# Substitutions in a minibinder against a VbhA antitoxin domain

The binder covered a largely helical surface of an antitoxin VbhA domain-containing protein from Zetaproteobacteria, where leucine, alanine and tyrosine side chains lay among polar and charged ones. This 93-residue minibinder met the surface with its first two helices. All structures and changes in binding came from computation, not experiment.

Target: MSHSEKTTYANADQWRAAAMARSLTIPAEISEQRQQAAACHNIQEGVTDSDTLLDQQLYIRGKMELDEYQEYLLFKHGQAG

Starting binder: DEEERERTRRIRELIRFFRFMLIFAKVEAENEGSDPDEIRRILRRLFAKLVRRYVRFFPGMDPDEVKFFKALLERVLKDAMAEIEEERRREED

Predicted complex (target, then binder):
């Protein structure tokens, strides 16, 4: 769990693309659990846009840990302002 | 006005993001066998990190807007914690 990425990204799209290219994987059972919970959340909150759904795949597929995913989203929303 | 409506939209999106994070912090803690007290501690830490960092990324917010946003996040956190207690009680009954 000590794996870290020290790369500085110019924008959120670049960060997402780099993370999706990582060879990291998690057990399929964990990924499916994440997918089911995310689907329930998305229905309850009305989340349908493809950009947000793609962001969620970063965590669902284990390409980011939860802490990195949090930092990614804060970076993305900070740039949108 | 249009600027305020855009800011309100972004706040709503970040509230959805926070709810997503709380769900998965809880799920991960449950999968590791954490008890409800430890789960609530984990969620409080996540809340504190989010509040500290989020406010930095919206420099146009005046003190009243920051206070309002913090109150929204705190309400979301309290709802998640109440759900943990309710689930524990139902399982024990």
């Amino acid at each position: 769990m000590s794996h870290s990425e020290k790369t500085t990204y110019a924008n959120a799209d670049q960060w997402r693309a780099a993370a999706m290219a990582r060879s990291l994987t998690i057990p399929a059972e964990i990924s499916e659990q994440r997918q089911q919970a995310a689907a329930c959340h998305n229905i309850q909150e009305g989340v349908t846009d493809s950009d947000t759904l793609l962001d969620q795949q970063l965590y669902i597929r284990g390409k980011m840990e939860l802490d990195e995913y949090q930092e990614y989203l804060l970076f993305k929303h900070g740039q949108a302002g | 006005d249009e600027e305020e409506r855009e800011r309100t939209r972004r706040i709503r999106e970040l509230i959805r993001f926070f709810r997503f994070m709380l769900i998965f912090a809880k799920v991960e803690a449950e999968n590791e066998g954490s008890d409800p007290d430890e789960i609530r501690r984990i969620l409080r830490r996540l809340f504190a990190k989010l509040v500290r960092r989020y406010v930095r990324f919206f420099p146009g917010m005046d003190p009243d807007e920051v206070k309002f946003f913090k109150a929204l996040l705190e309400r979301v956190l309290k709802d998640a914690m109440a759900e943990i207690e309710e689930e524990r009680r139902r399982e024990e009954d």

Substituted positions belong to the binder, and the residues they touch belong to the target.

## R16K+Y54W

In helix 1, R16 rested against target E45; in helix 2, Y54 touched target L74. The candidate ranked higher than the starting design, and both substitutions were kept. W54 still touched L74. K16 retained E45, hydrogen-bonded to its backbone, and bonded through its own backbone to target H41. These bonds may explain the gain, although neither substitution was tried alone.

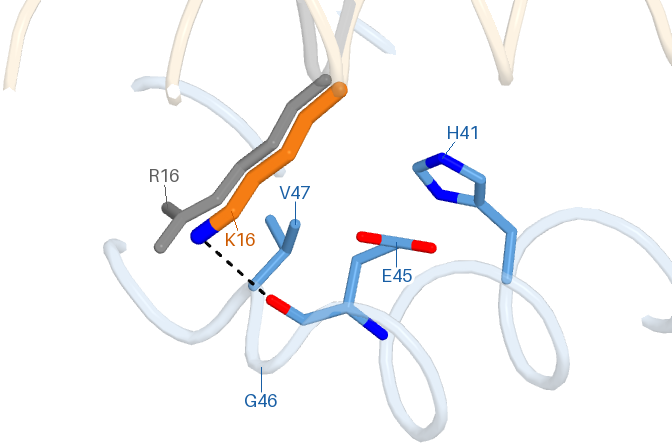
R16K near target H41 and E45, with the old side chain gray, the new one orange and target residues blue. Dashes in these pictures mark polar contacts in a single prediction; the text goes by what most predictions agree on, which may be fewer bonds.

## W54H+F58M

W54 lay against target L74, while loop residue F58 grazed target H77. This pair ranked far below the running best. H54 kept L74, but M58 found no stable partner and binder K16 lost its grip on E45. Giving up large hydrophobic rings probably weakened local packing.

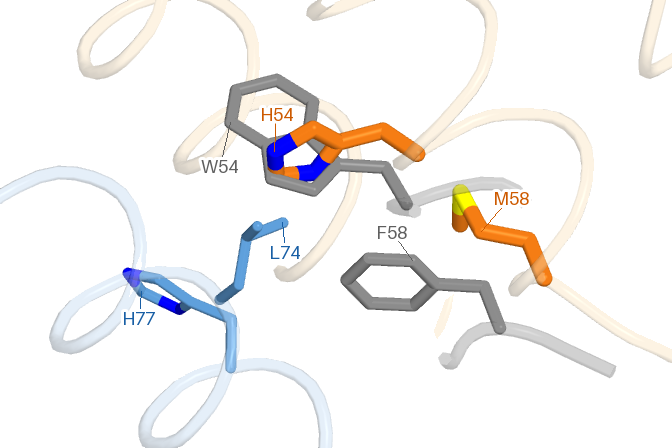
W54H+F58M beside target L74 and H77.

## F20H+F57V

F20 of helix 1 nestled among target A38, H41, Q56, Y59 and Y69, and F57 of helix 2 covered L74 and G78. The candidate underperformed in silico. H20 hydrogen-bonded to Y69 but otherwise kept only H41, and V57 reached only G78. The new bond apparently could not repay the lost nonpolar contact.

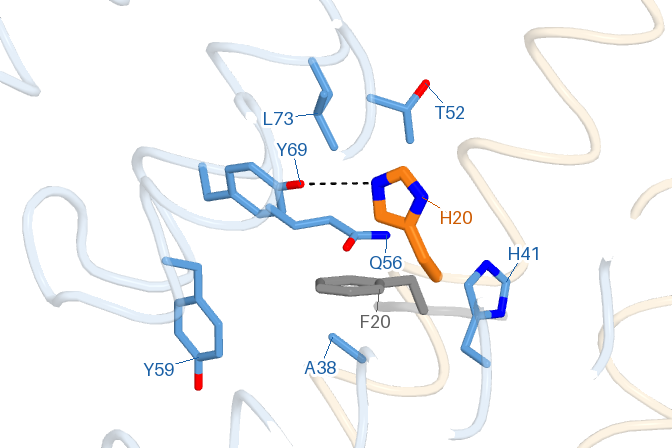
F20H among target A38, H41, Q56, Y59 and Y69.

## R53K+K67R

R53 of helix 2 formed a salt bridge with target E71 and touched L74; K67 of helix 3 had no lasting target contact. The ranking was essentially unchanged, so the running best stayed. K53 preserved both interactions and R67 remained unengaged, as suited exchanges that conserved charge.

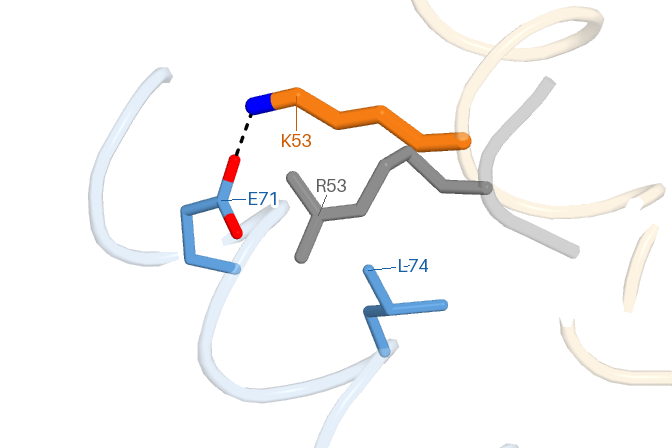
R53K beside target E71 and L74.

## R19S+I23Q

On helix 1, R19 made a salt bridge with target E45, and I23 leaned on H41. The candidate ranked far lower. S19 lost its partner, Q23 touched A37 and H41, and the binder shifted on the target. Serine, short and uncharged, could not replace the salt bridge, a likely part of the cost.

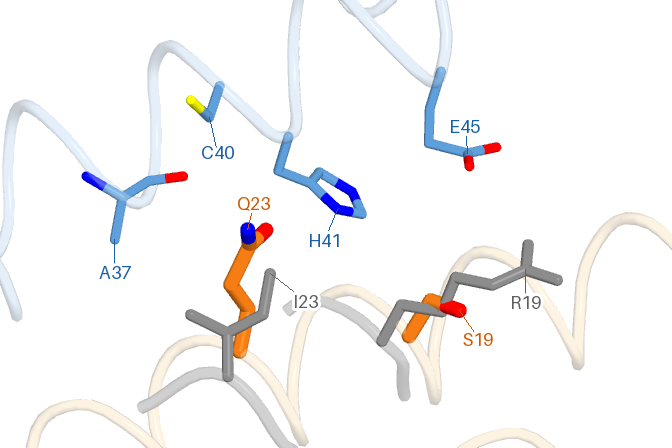
R19S+I23Q near target A37, H41 and E45.

## F17I+F20I+L50F

F17 of helix 1 touched target L73 and H77, F20 occupied the site between A38 and Y69, and L50 of helix 2 met Q70. Together the substitutions outperformed the running best in silico and were adopted. I17 kept its partners, I20 held A38, H41 and Q56 without the tyrosines, and F50 added L74. Binder R53 also engaged target D67. Better packing along helix 2 may have outweighed the losses.

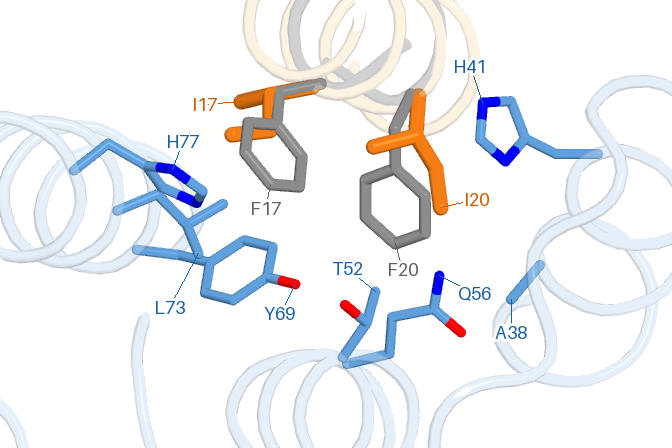
F17I+F20I near target A38, H41, Q56, L73 and H77.

## K49L+F50I

K49 of helix 2 paired with target D67, while F50 spanned Q70 and L74. The candidate ranked about level with the running best and was not adopted. Both new side chains settled against L74, so added hydrophobic contact perhaps offset the missing salt bridge.

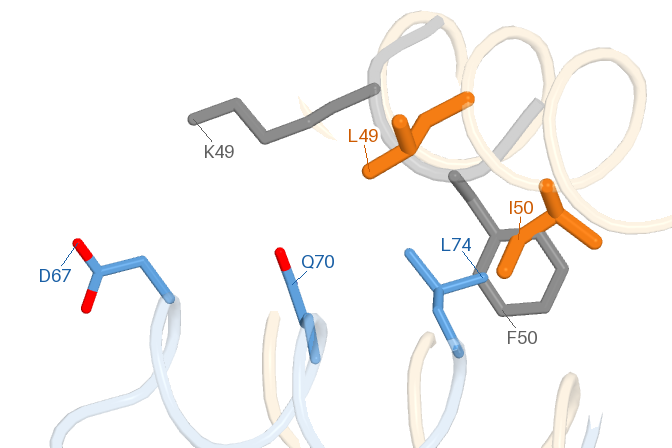
K49L+F50I near target D67, Q70 and L74.

## I17L+E28L

I17 touched target L73 and H77. Further along helix 1, E28 formed a salt bridge with target R34 and a hydrogen bond with Y59. A large drop in rank followed. L17 kept the same partners, whereas L28 only brushed R34 and Y59. The missing carboxylate was the likelier cause, since leucine can make neither polar interaction.

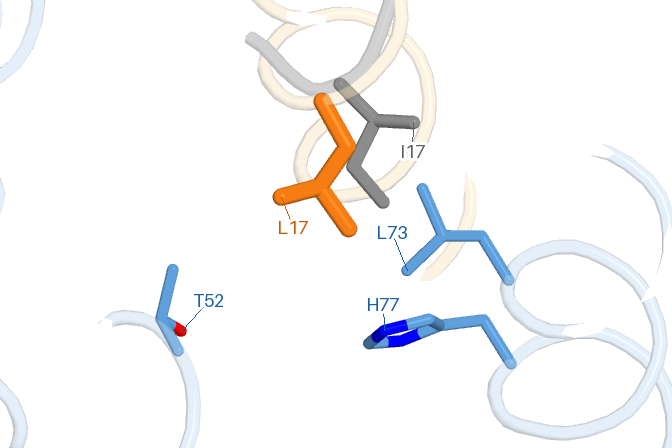
I17L beside target L73 and H77.

## R10L+R53K

R10 of helix 1 skimmed target A80 and G81. R53 made salt bridges with D67 and E71, hydrogen-bonded to Q70 and the D67 backbone, and touched L74. This candidate ranked lower. L10 scarcely reached H77, and K53 kept the hydrogen bonds but neither salt bridge. Lysine had been tolerated earlier, but perhaps could not reproduce this wider network.

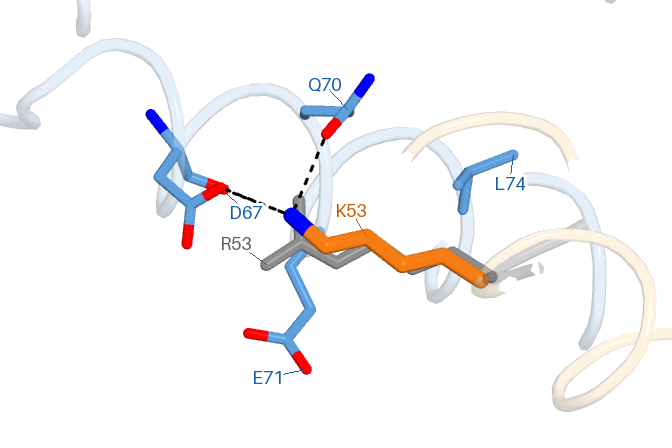
R53K among target D67, Q70, E71 and L74.

## I20V+R56M

I20 contacted target A38, H41 and Q56, and R56 of helix 2 paired with target E71. In silico, the candidate underperformed. V20 retained only H41, and M56 had no persistent contact. An underfilled site, a lost salt bridge or both could have been responsible.

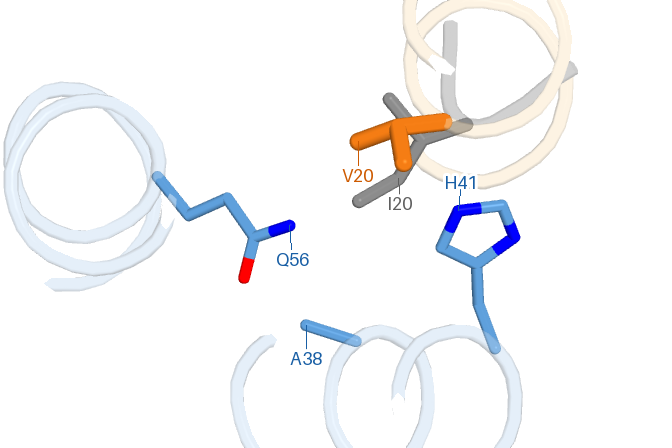
I20V near target A38, H41 and Q56.

## W54Y+F58W

By now W54 only grazed target L74, while F58 lay on H77 and G78. The pair ranked below the running best. Y54 hydrogen-bonded to the backbone of L73 and L74 and touched H77 and G78, but W58 disengaged and binder K16 lost E45. Those losses seemingly outweighed the tyrosine's gains.

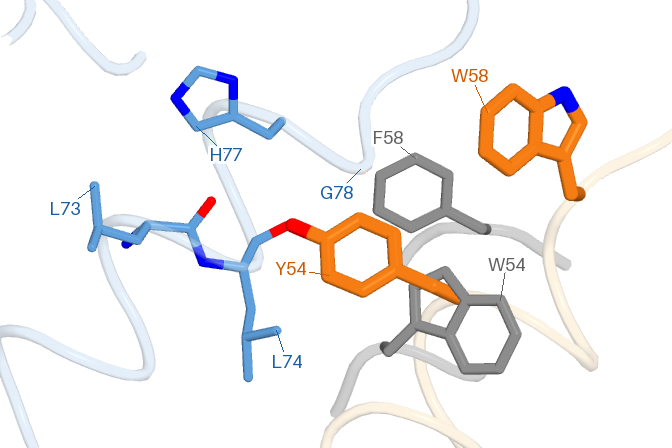
W54Y+F58W near target L73, L74, H77 and G78.

## N31S+R53K

N31 of helix 1 hydrogen-bonded to target Q33, and R53 engaged D67, Q70, E71 and L74. The resulting candidate ranked lower. S31, probably too short, barely reached Q33, while K53 kept its E71 salt bridge but let go of D67. Either loss could have mattered.

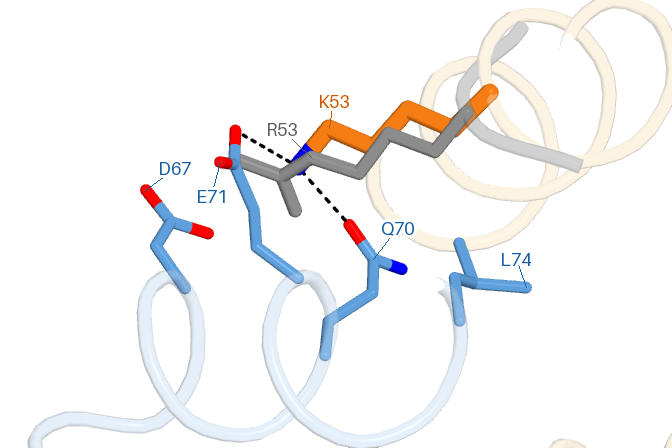
R53K beside target D67, Q70, E71 and L74.

## I20F+L46V

I20 sat against target A38, H41 and Q56, and L46 of helix 2 lightly touched L66 and Q70. This candidate ranked higher and became the running best. The restored F20 gave up A38 but regained Y59 and Y69, while the backbones of V46 and binder F50 hydrogen-bonded to target Q70. Aromatic packing and a closer fit of helix 2 may both have helped.

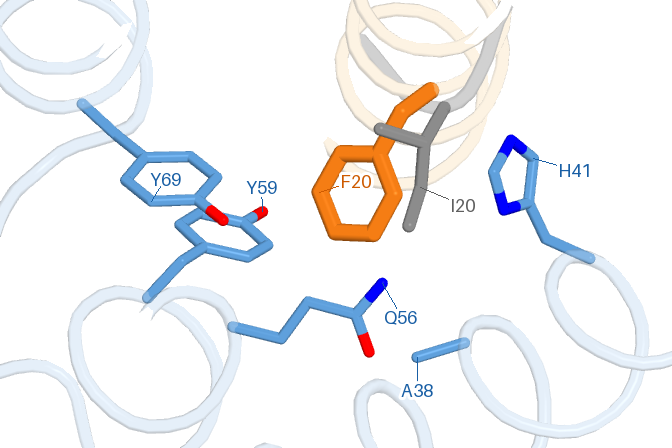
I20F among target A38, H41, Q56, Y59 and Y69.

## F20Y+A25R

F20 touched target H41, Q56, Y59 and Y69; A25, also in helix 1, barely met L66. The substitutions underperformed in silico. R25 reached L66, and Y20 hydrogen-bonded to N42 and Q56 but left both tyrosines. As with histidine, a polar group here seemed to trade away useful packing.

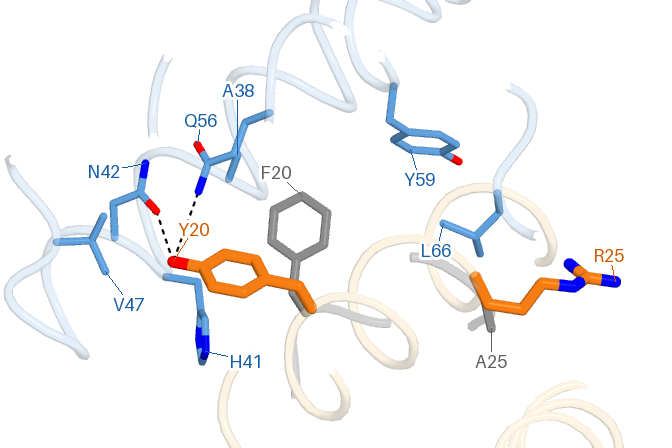
F20Y+A25R near target H41, N42, Q56, Y59 and L66.

## E28N+R53N

E28 held target R34 and Y59, while R53 bonded to D67 and Q70 and lay against E71 and L74. The candidate fell far below the running best in rank. N28 kept the Y59 hydrogen bond and touched L66, but N53 retained only L74. Removing a salt bridge from each helix plausibly explained the drop.

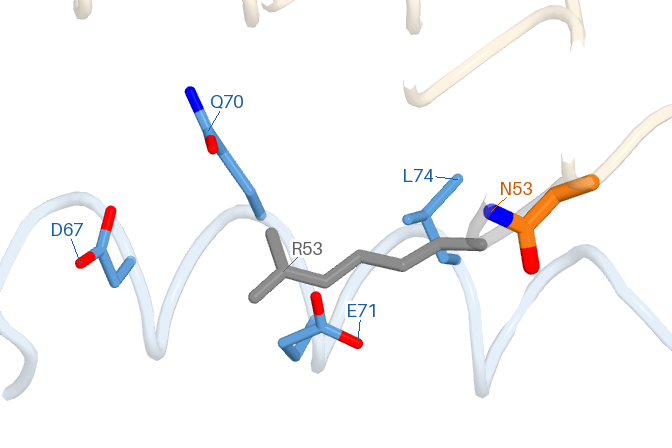
R53N near target D67, Q70, E71 and L74.

## M21Y+F24D+R53Y

In helix 1, M21 touched target L66, Y69 and Q70, and F24 sat among R34, A37, A38, Y59 and L66. R53 paired with D67. The candidate ranked far lower. No reliable binding arrangement emerged, so new contacts could not be assigned. Burying aspartate in place of phenylalanine was probably costly, although the other substitutions may have contributed.

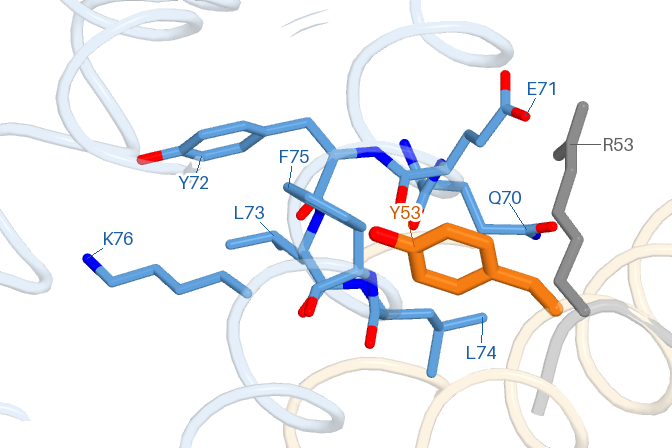
R53Y, overlaid on the running best's pose, near target Q70, E71 and L74.

## The final design

The best design overall came from I20F+L46V and carried R16K+F17I+L46V+L50F+Y54W relative to the start. It ranked far higher than the starting design, with a confidently predicted interface.

Final binder: DEEERERTRRIRELIKIFRFMLIFAKVEAENEGSDPDEIRRILRRVFAKFVRRWVRFFPGMDPDEVKFFKALLERVLKDAMAEIEEERRREED

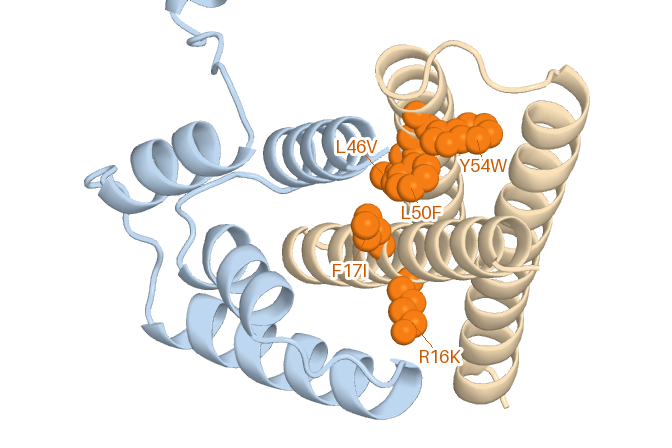
The final complex, with the target pale blue, the binder pale orange and side chains that differ from the start as orange spheres.

## What the predictions favored for this target

The predictions favored a hydrophobic face on binder helix 1, with I17 against target L73 and H77, and F20, M21 and F24 covering the patch around Y59, L66 and Y69. Binder position 20 suited phenylalanine or isoleucine, while candidates with smaller or more polar residues there ranked lower. Binder F50, F57 and F58 extended the nonpolar cover across target L74 to G78.

Around this core, the favored designs kept complementary polar groups: binder K16 and R19 at target E45, E28 at R34 and Y59, N31 at Q33, and R53 at D67 and Q70. Because substitutions always came in groups, these individual preferences remained inferences. Taken together, they argued against neutralizing binder positions 19, 28 or 53, placing charge at 24, replacing F58, or exchanging broad packing for extra hydrogen bonds.